# Design review: a minibinder for a Nocardia histidine kinase

The target is a histidine kinase from an unclassified Nocardia, and the sequence used here may represent only one domain of it. The binding site runs along a β-sheet, with a helix on one side and several loops around it, and offers a mix of charged, polar and nonpolar side chains.

Target sequence: MGQLLIEANDDLRAPLTEIGDLVDRYRQGAESDGDLVIDRIGQESVRMRRMLDELLTLTRMDVLYPFEWQPVDMGAVADEVLRDVHVPESHNRLAALTIEGSDSCEVVGDRIRLRLALSNLIGCAISAAESGAAVCVRLIAGERVIRIEATTNGQATTAGRATSGLGLAVVQSIVAAHAGAVWVDHEPGRSGTFTVELPRALTPCGSGTPGGIRP

Starting binder, 66 residues: GEEDAIEVAEELIENEREHPGRFPFLSRFADQGYASIEAEPRDENIYTVTVRDRDGREKRLRVRVN

Backbone model:
Amino acid sequence: MGQLLIEANDDLRAPLTEIGDLVDRYRQGAESDGDLVIDRIGQESVRMRRMLDELLTLTRMDVLYPFEWQPVDMGAVADEVLRDVHVPESHNRLAALTIEGSDSCEVVGDRIRLRLALSNLIGCAISAAESGAAVCVRLIAGERVIRIEATTNGQATTAGRATSGLGLAVVQSIVAAHAGAVWVDHEPGRSGTFTVELPRALTPCGSGTPGGIRP
Amino acid sequence: GEEDAIEVAEELIENEREHPGRFPFLSRFADQGYASIEAEPRDENIYTVTVRDRDGREKRLRVRVN
């Protein structure tokens, strides 16, 4: 709980800082377009609300579902998310899944939380995709890590209106609790790829206590 | 249906052809073409789509259609 709130803190501060900077620039005369300022503040406010709603969802999960460490087949989790993911009507597209490398994509962790992280990862990719684009999820089983990549076949939104309320704060919190990492690759001419890495489960698990030495 | 799932696979391959490196696991099909794309039901609205080249190499996708 406390760890998740601390890690989310930096993600919430960015939109607050942006709003403060916009207000300061307008009041000092460095920005004269009041409609632009209001629009930008509105966008940051929606983004903050989305992040807060997702953090509240995670907090309720901690109360209702204590962390339960077990071997988790991320391939099976991905299949479940593929069945259940919501695709907005404006996108009218679907998620595709491929598995590469080893046939086994196991992680020691909390299945419910890992499912939520993957659902939010795919949701981020869907929100970043242009209308009509498909989202592709790759699971790559390396020697020591499982890599999960969510990529779209469309261009990144060029409107600069990323008000989609990215679920990365939720993903970051869950993935960090599993000693993993999450990031986004944005390059000109490429759509964003949302990537998660998680430590791969070692064979076999004992009493269900995690190894504990895998920071 | 099956036809929609095949269309998604075709769109991914075309997008890789237009933007190399976006879906690198499909790059061979984008560069050299493919011999067949087949879809089989896996679950409600989910299909296993198999793309094969002329050498018999294949890639499988699980595709959800609305």

All structures and binding outcomes described here are computed predictions, not measurements. Each design makes one edit to the current lead, which at first is the starting binder.

## Design 1: L12W

Predicted engagement of the target wanes sharply with L12W, and the edit is dropped. L12 sits in the binder's first helix and rests against target N153. With tryptophan there, the complex has no reliable modelled arrangement, so there are no new contacts to read. One plausible inference is that the large, rigid indole does not fit where leucine does.

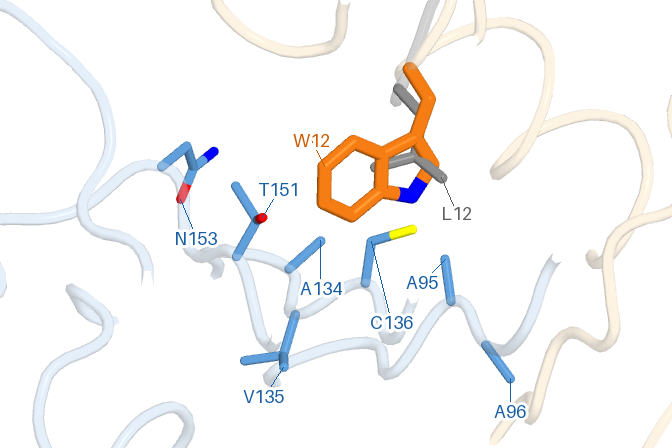
L12W near target A134, C136, T151 and N153, with the old side chain in gray, the new one in orange and target residues in blue. Here and below, any dashes link polar atoms that lie close in one sampled model; a bond that most other predictions lack is treated as absent in the text.

## Design 2: F25W

Once F25W is introduced, the binder is predicted to be neither tighter nor weaker, and the lead stands. F25, in the second helix, lies across target T98, E100, C136 and R138. Tryptophan keeps these contacts apart from T98, while binder E11 loses its salt bridge to target R93. The patch appears to accept a bigger ring without rewarding it.

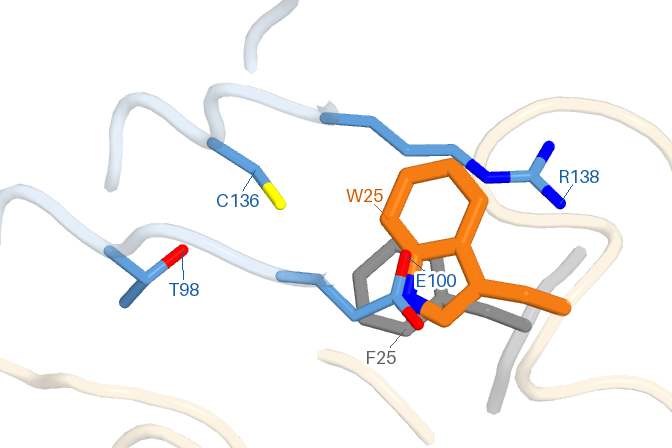
F25W with target T98, E100, C136 and R138.

## Design 3: F23Y

Set against the current lead, F23Y is indistinguishable in predicted binding and is not kept. The binder's loop residue F23 nestles against target C136, T151, T152 and N153, whereas tyrosine contacts only C136 and T151. Elsewhere, binder P24 reaches target R138 and binder L61 leaves target T98. The added hydroxyl finds no hydrogen-bond partner on the target, which may be why it brings no benefit.

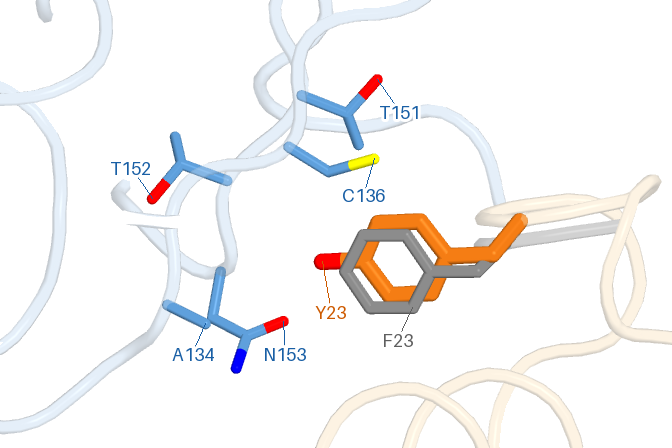
F23Y beside target C136, T151, T152 and N153.

## Design 4: F23I

F23I weakens predicted binding and is discarded. The contacts that phenylalanine makes with target C136 and T151 through N153 give way to a complex too uncertain to interpret. Since tyrosine is tolerated and isoleucine is not, greasiness alone seems insufficient. The position probably needs the reach and flat face of an aromatic ring.

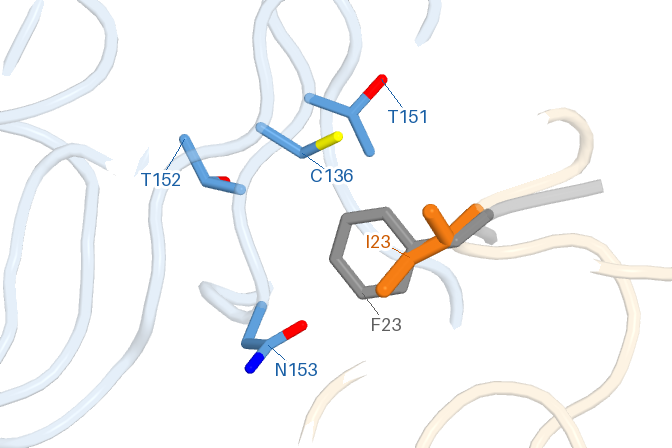
F23I in relation to target C136, T151, T152 and N153.

## Design 5: N15E

Should N15E be adopted, the target is expected to be held about equally tightly, so asparagine stays. N15, in the first helix, touches target N153 and hydrogen-bonds to its backbone. Glutamate keeps the touch but loses the bond, and binder L61 parts from target T98. Binder R22 meanwhile gains contact with target T151 and a hydrogen bond to the backbone of T152, which may offset the losses.

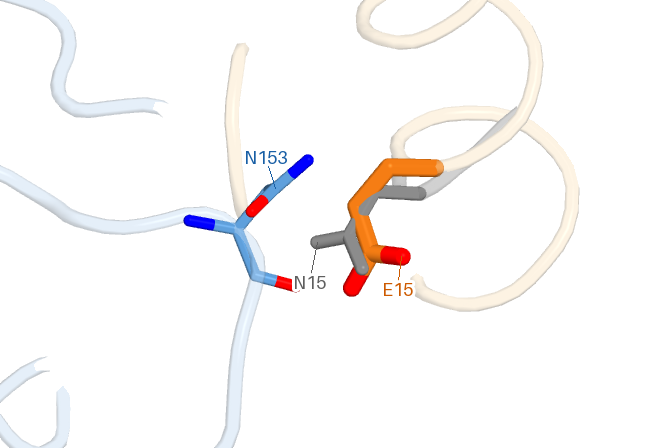
N15E next to target N153.

## Design 6: D43E

Predicted engagement persists essentially unchanged with D43E, which is not carried forward. D43, in the binder's first strand, forms a salt bridge with R83 on the target helix, and the longer glutamate does the same. Binder R42 loses its bridge to target D79, and binder R22 its bond to the backbone of target N153, at no evident cost. Either acid seems to suit this spot.

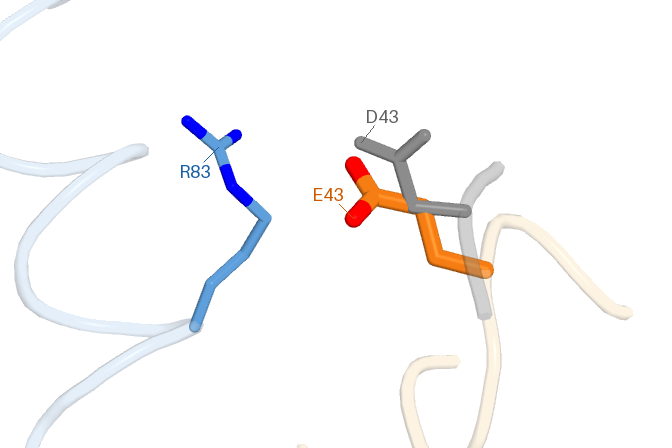
D43E opposite target R83.

## Design 7: R22Q

With R22Q in place, the modelled binder is no tighter and no weaker, and the lead is unchanged. The binder's loop residue R22 hydrogen-bonds to the backbone of target N153 and G154 and leans on S191. Glutamine instead touches N153 and S191 and hydrogen-bonds to S191. Binder N15 loses its bond to target N153, and binder L61 its contact with target T98. These target loops appear to offer alternative polar partners, so a positive charge is not required.

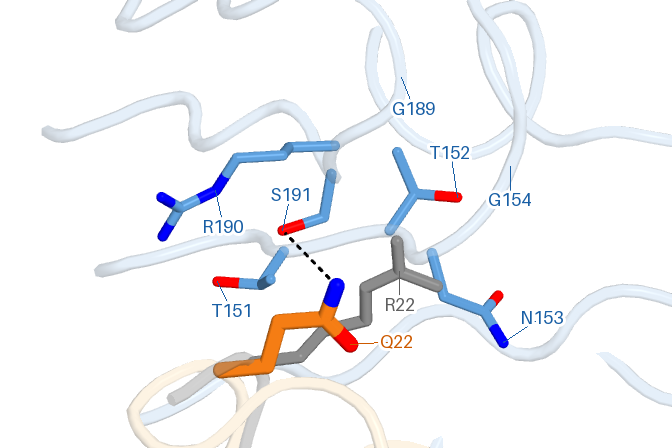
R22Q among target T151 to G154 and G189 to S191.

## Design 8: F25H

Compared with the current lead, F25H shows superior predicted binding and becomes the new lead. Like phenylalanine, histidine in the second helix lies against target T98, E100 and R138. It gives up C136 but adds a hydrogen bond to R138, which neighbouring binder P24 now also touches. With both an acidic and a basic side chain on this patch, a compact ring with polar atoms plausibly suits it better than a purely nonpolar one.

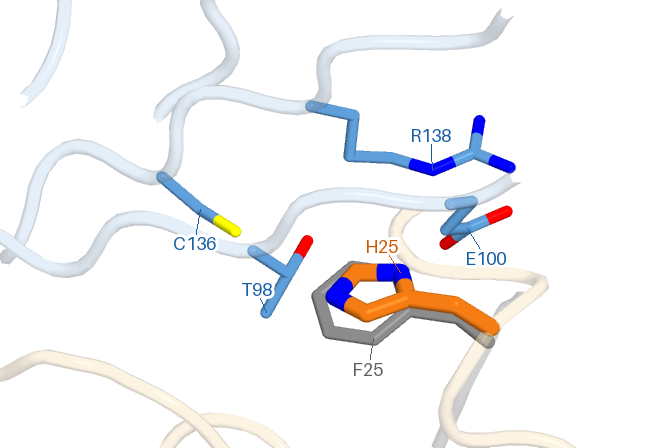
F25H with target T98, E100, C136 and R138.

## Design 9: R62P

What R62P does to predicted binding is weaken it, and the edit is set aside. R62, in the binder's third strand, forms a salt bridge with target D79, lies against I99 and makes a backbone-to-backbone hydrogen bond with L97. Proline replaces all this with a contact to target L82. It has neither a charge nor a backbone NH, so both the ion pair and the strand pairing are likely casualties.

Binder N66 gains a contact with target V87, but target R83 loses its bridge to binder D43 and ends up near the like-charged binder R42.

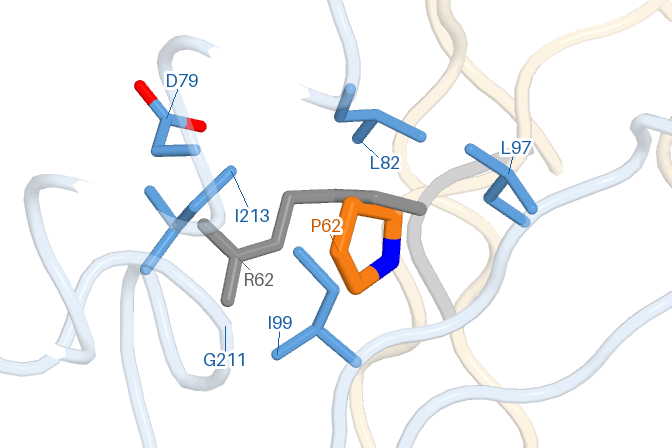
R62P near target D79, L82, L97 and I99.

## Design 10: R62G

Were R62G adopted, the target would be held more weakly in the prediction, so arginine remains. Glycine preserves the backbone hydrogen bond to target L97 but loses the D79 salt bridge and the I99 contact. Backbone pairing alone therefore seems insufficient. The arginine side chain probably matters in its own right, although glycine's flexibility could also loosen the strand.

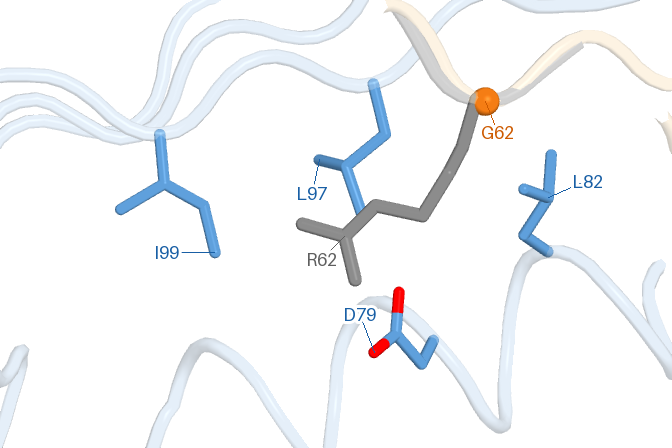
R62G near target D79, L82, L97 and I99.

## Design 11: V8W

Modelled engagement of the target wanes with V8W, and valine is retained. V8, in the first helix, only grazes target L94, A96 and A134. Tryptophan makes fuller contact with L94 and with G132 through A134, and binder R22 gains contact with target N153. However, binder L12 comes away from N153, and binder H25 loses its hydrogen bond to target R138. The bulky ring may be gaining local contact by displacing more useful interactions.

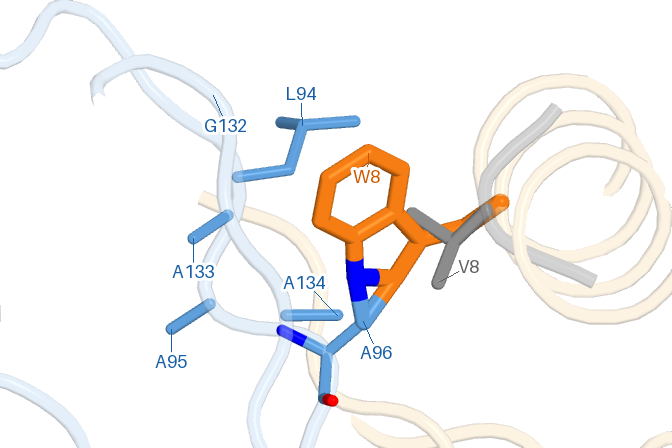
V8W beside target L94 to A96 and G132 to A134.

## Design 12: K59N

Once K59N is made, the binder is expected to bind much as before, and the edit is not kept. K59, in the third strand, only brushes target E100, and asparagine has no consistent contact with the target. A lysine near a glutamate looks useful, but this marginal pairing seems to contribute little in the current lead.

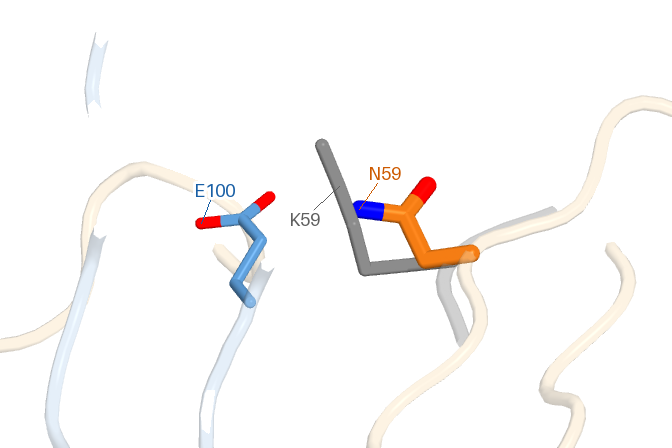
K59N near target E100.

## Design 13: N66L

Weighed against the current lead, N66L is superior in predicted binding and takes its place, joining H25. The binder's C-terminal asparagine merely skims target N92, R93 and L94. Leucine settles against V87, L94, A95 and A96 and forms a backbone-to-backbone hydrogen bond with A95.

These target residues are all nonpolar, so leucine probably anchors the tail and extends the strand pairing. The improvement comes despite the loss of the salt bridge between binder D43 and target R83.

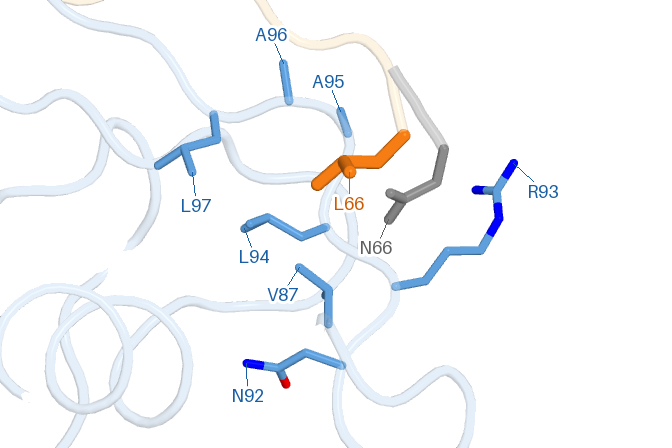
N66L with target V87 and N92 to L97.

## Design 14: R60L

R60L leaves predicted binding as it is, and the lead carrying H25 and L66 stands. Arginine and leucine at this third-strand position both make only glancing contact with target I99 and E100. Elsewhere one salt bridge replaces another, as binder D43 regains target R83 and binder R42 releases target D79. A nonpolar side chain apparently gains little when it has so little target surface within reach.

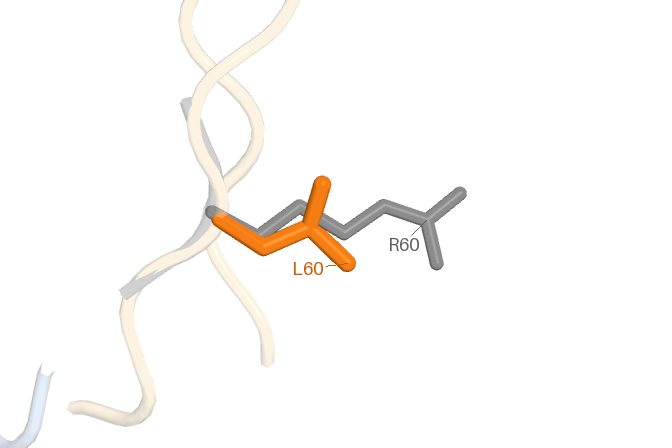
R60L, with no target residue close enough to be drawn.

## Design 15: R62H

Should R62H be adopted, a weaker hold on the target is predicted, so it is passed over. In the current lead, R62 still bridges to target D79, but its backbone now pairs with I99, and it also hydrogen-bonds to the backbone of G101. Histidine makes only a backbone hydrogen bond, to target L97, and the return of the bridge between binder D43 and target R83 does not compensate.

Histidine is shorter than arginine and mostly uncharged. As with proline and glycine, the D79 salt bridge disappears, which points to it as a likely common cause.

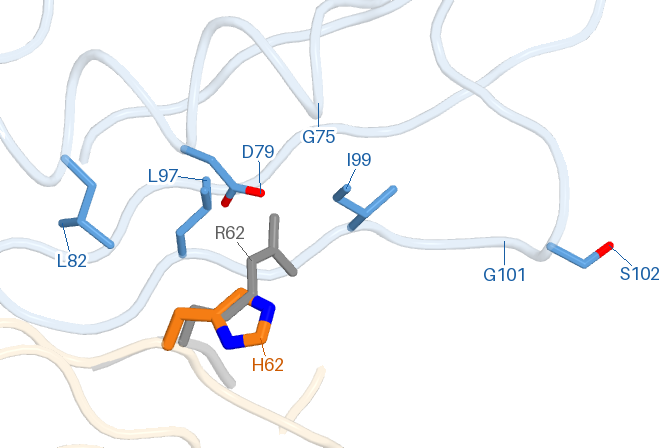
R62H near target D79, L82, L97, I99 and G101.

## Design 16: H25Y

Predicted engagement intensifies with H25Y, which becomes the current lead and carries L66 forward. Tyrosine in the second helix lies against target E100 and R138, as histidine does, but lacks the hydrogen bond to R138, and binder P24 no longer touches that residue. Binder R22, meanwhile, gains hydrogen bonds to target T151 and the backbone of S191, along with contact to R190.

The contacts at position 25 do not explain the gain by themselves. The resettling of R22 may contribute, and the hydrogen bond to R138 is evidently dispensable.

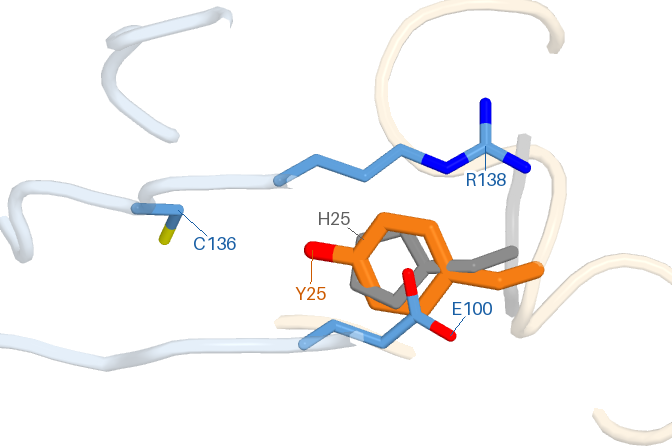
H25Y with target E100, C136 and R138.

## Design 17: R64I

Once R64I is introduced, the binder is predicted to become far weaker, and the edit is abandoned. R64, in the third strand, hydrogen-bonds to the backbone of target L82, R83 and V85, lies against L82 and L97, and pairs its own backbone with L97. With isoleucine, no dependable placement on the target emerges.

Arginine appears to cap the end of the target helix, where exposed carbonyls welcome a positively charged hydrogen-bond donor. Isoleucine suits a strand but cannot fill that role.

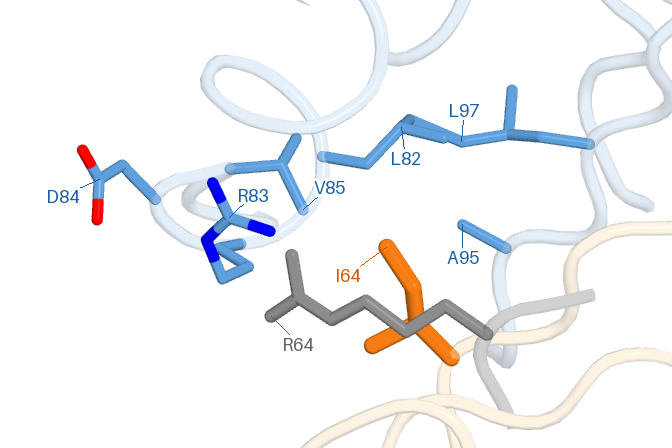
R64I near target L82 to V85, A95 and L97.

## Design 18: L12N

Set against the current lead, L12N is far inferior in predicted binding, and leucine stays. L12, in the first helix, now rests against target C136 and N153, while asparagine only skims T98 and A134. Binder R22 loses its hold on target T151 and R190 and moves to N153. Binder Y25 picks up target C136, but this does not make up the difference. Together with L12W, the result suggests that the position needs a side chain that is both nonpolar and moderate in size.

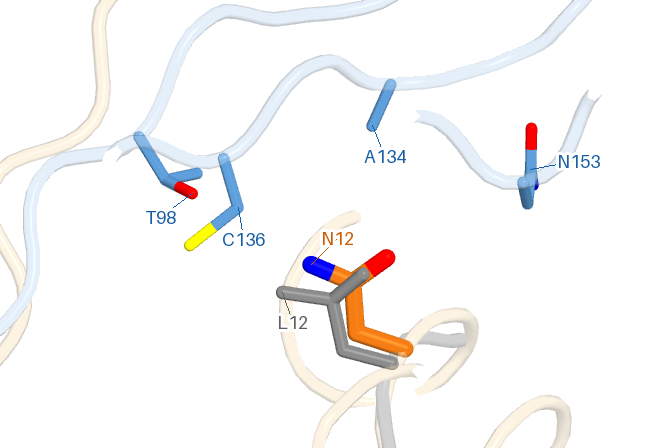
L12N near target T98, A134, C136 and N153.

## The resulting design: F25Y and N66L

The best design overall differs from the start by N66L and by F25Y, reached by way of histidine. Its predicted binding is far better than that of the starting binder, and its interface is modelled with confidence.

Final sequence: GEEDAIEVAEELIENEREHPGRFPYLSRFADQGYASIEAEPRDENIYTVTVRDRDGREKRLRVRVL

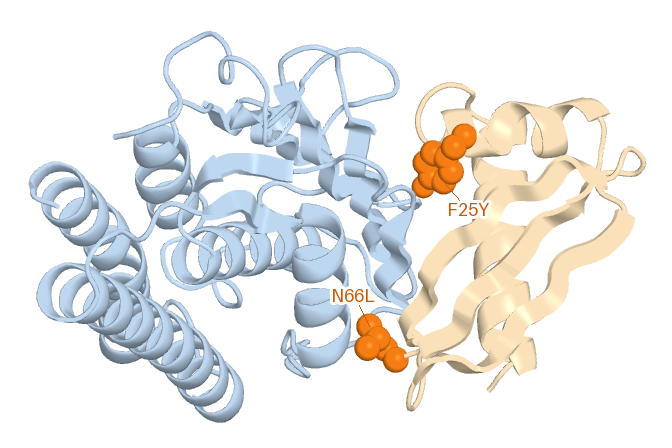
The whole final complex, with the target in pale blue, the binder in pale orange and the side chains that differ from the start as orange spheres.

## What this target wants from a binder

The predictions favor a binder strand paired along the edge of the target sheet, with binder R62, R64 and L66 matched to the backbones of target I99, L97 and A95. Arginine is favored at 62 to reach target D79, and at 64 to meet the backbone at the end of the target helix. Leucine at 66 suits the nonpolar patch formed by target V87 and L94 through A96.

Across the sheet, they favor a medium-sized nonpolar side chain at binder position 12 and an aromatic ring at 23, both near target C136 and N153. At 25, facing target E100 and R138, a single ring with a polar group does best, with tyrosine ahead of histidine. Binder positions 15, 22, 43, 59 and 60 each tolerate the one substitution tried, so they may offer some freedom.

The predictions disfavor tryptophan at binder positions 8 and 12, asparagine at 12, isoleucine at 23, and every tested replacement of R62 or R64. They also suggest that extra contact at one position is no gain if it pulls other binder residues away from the target.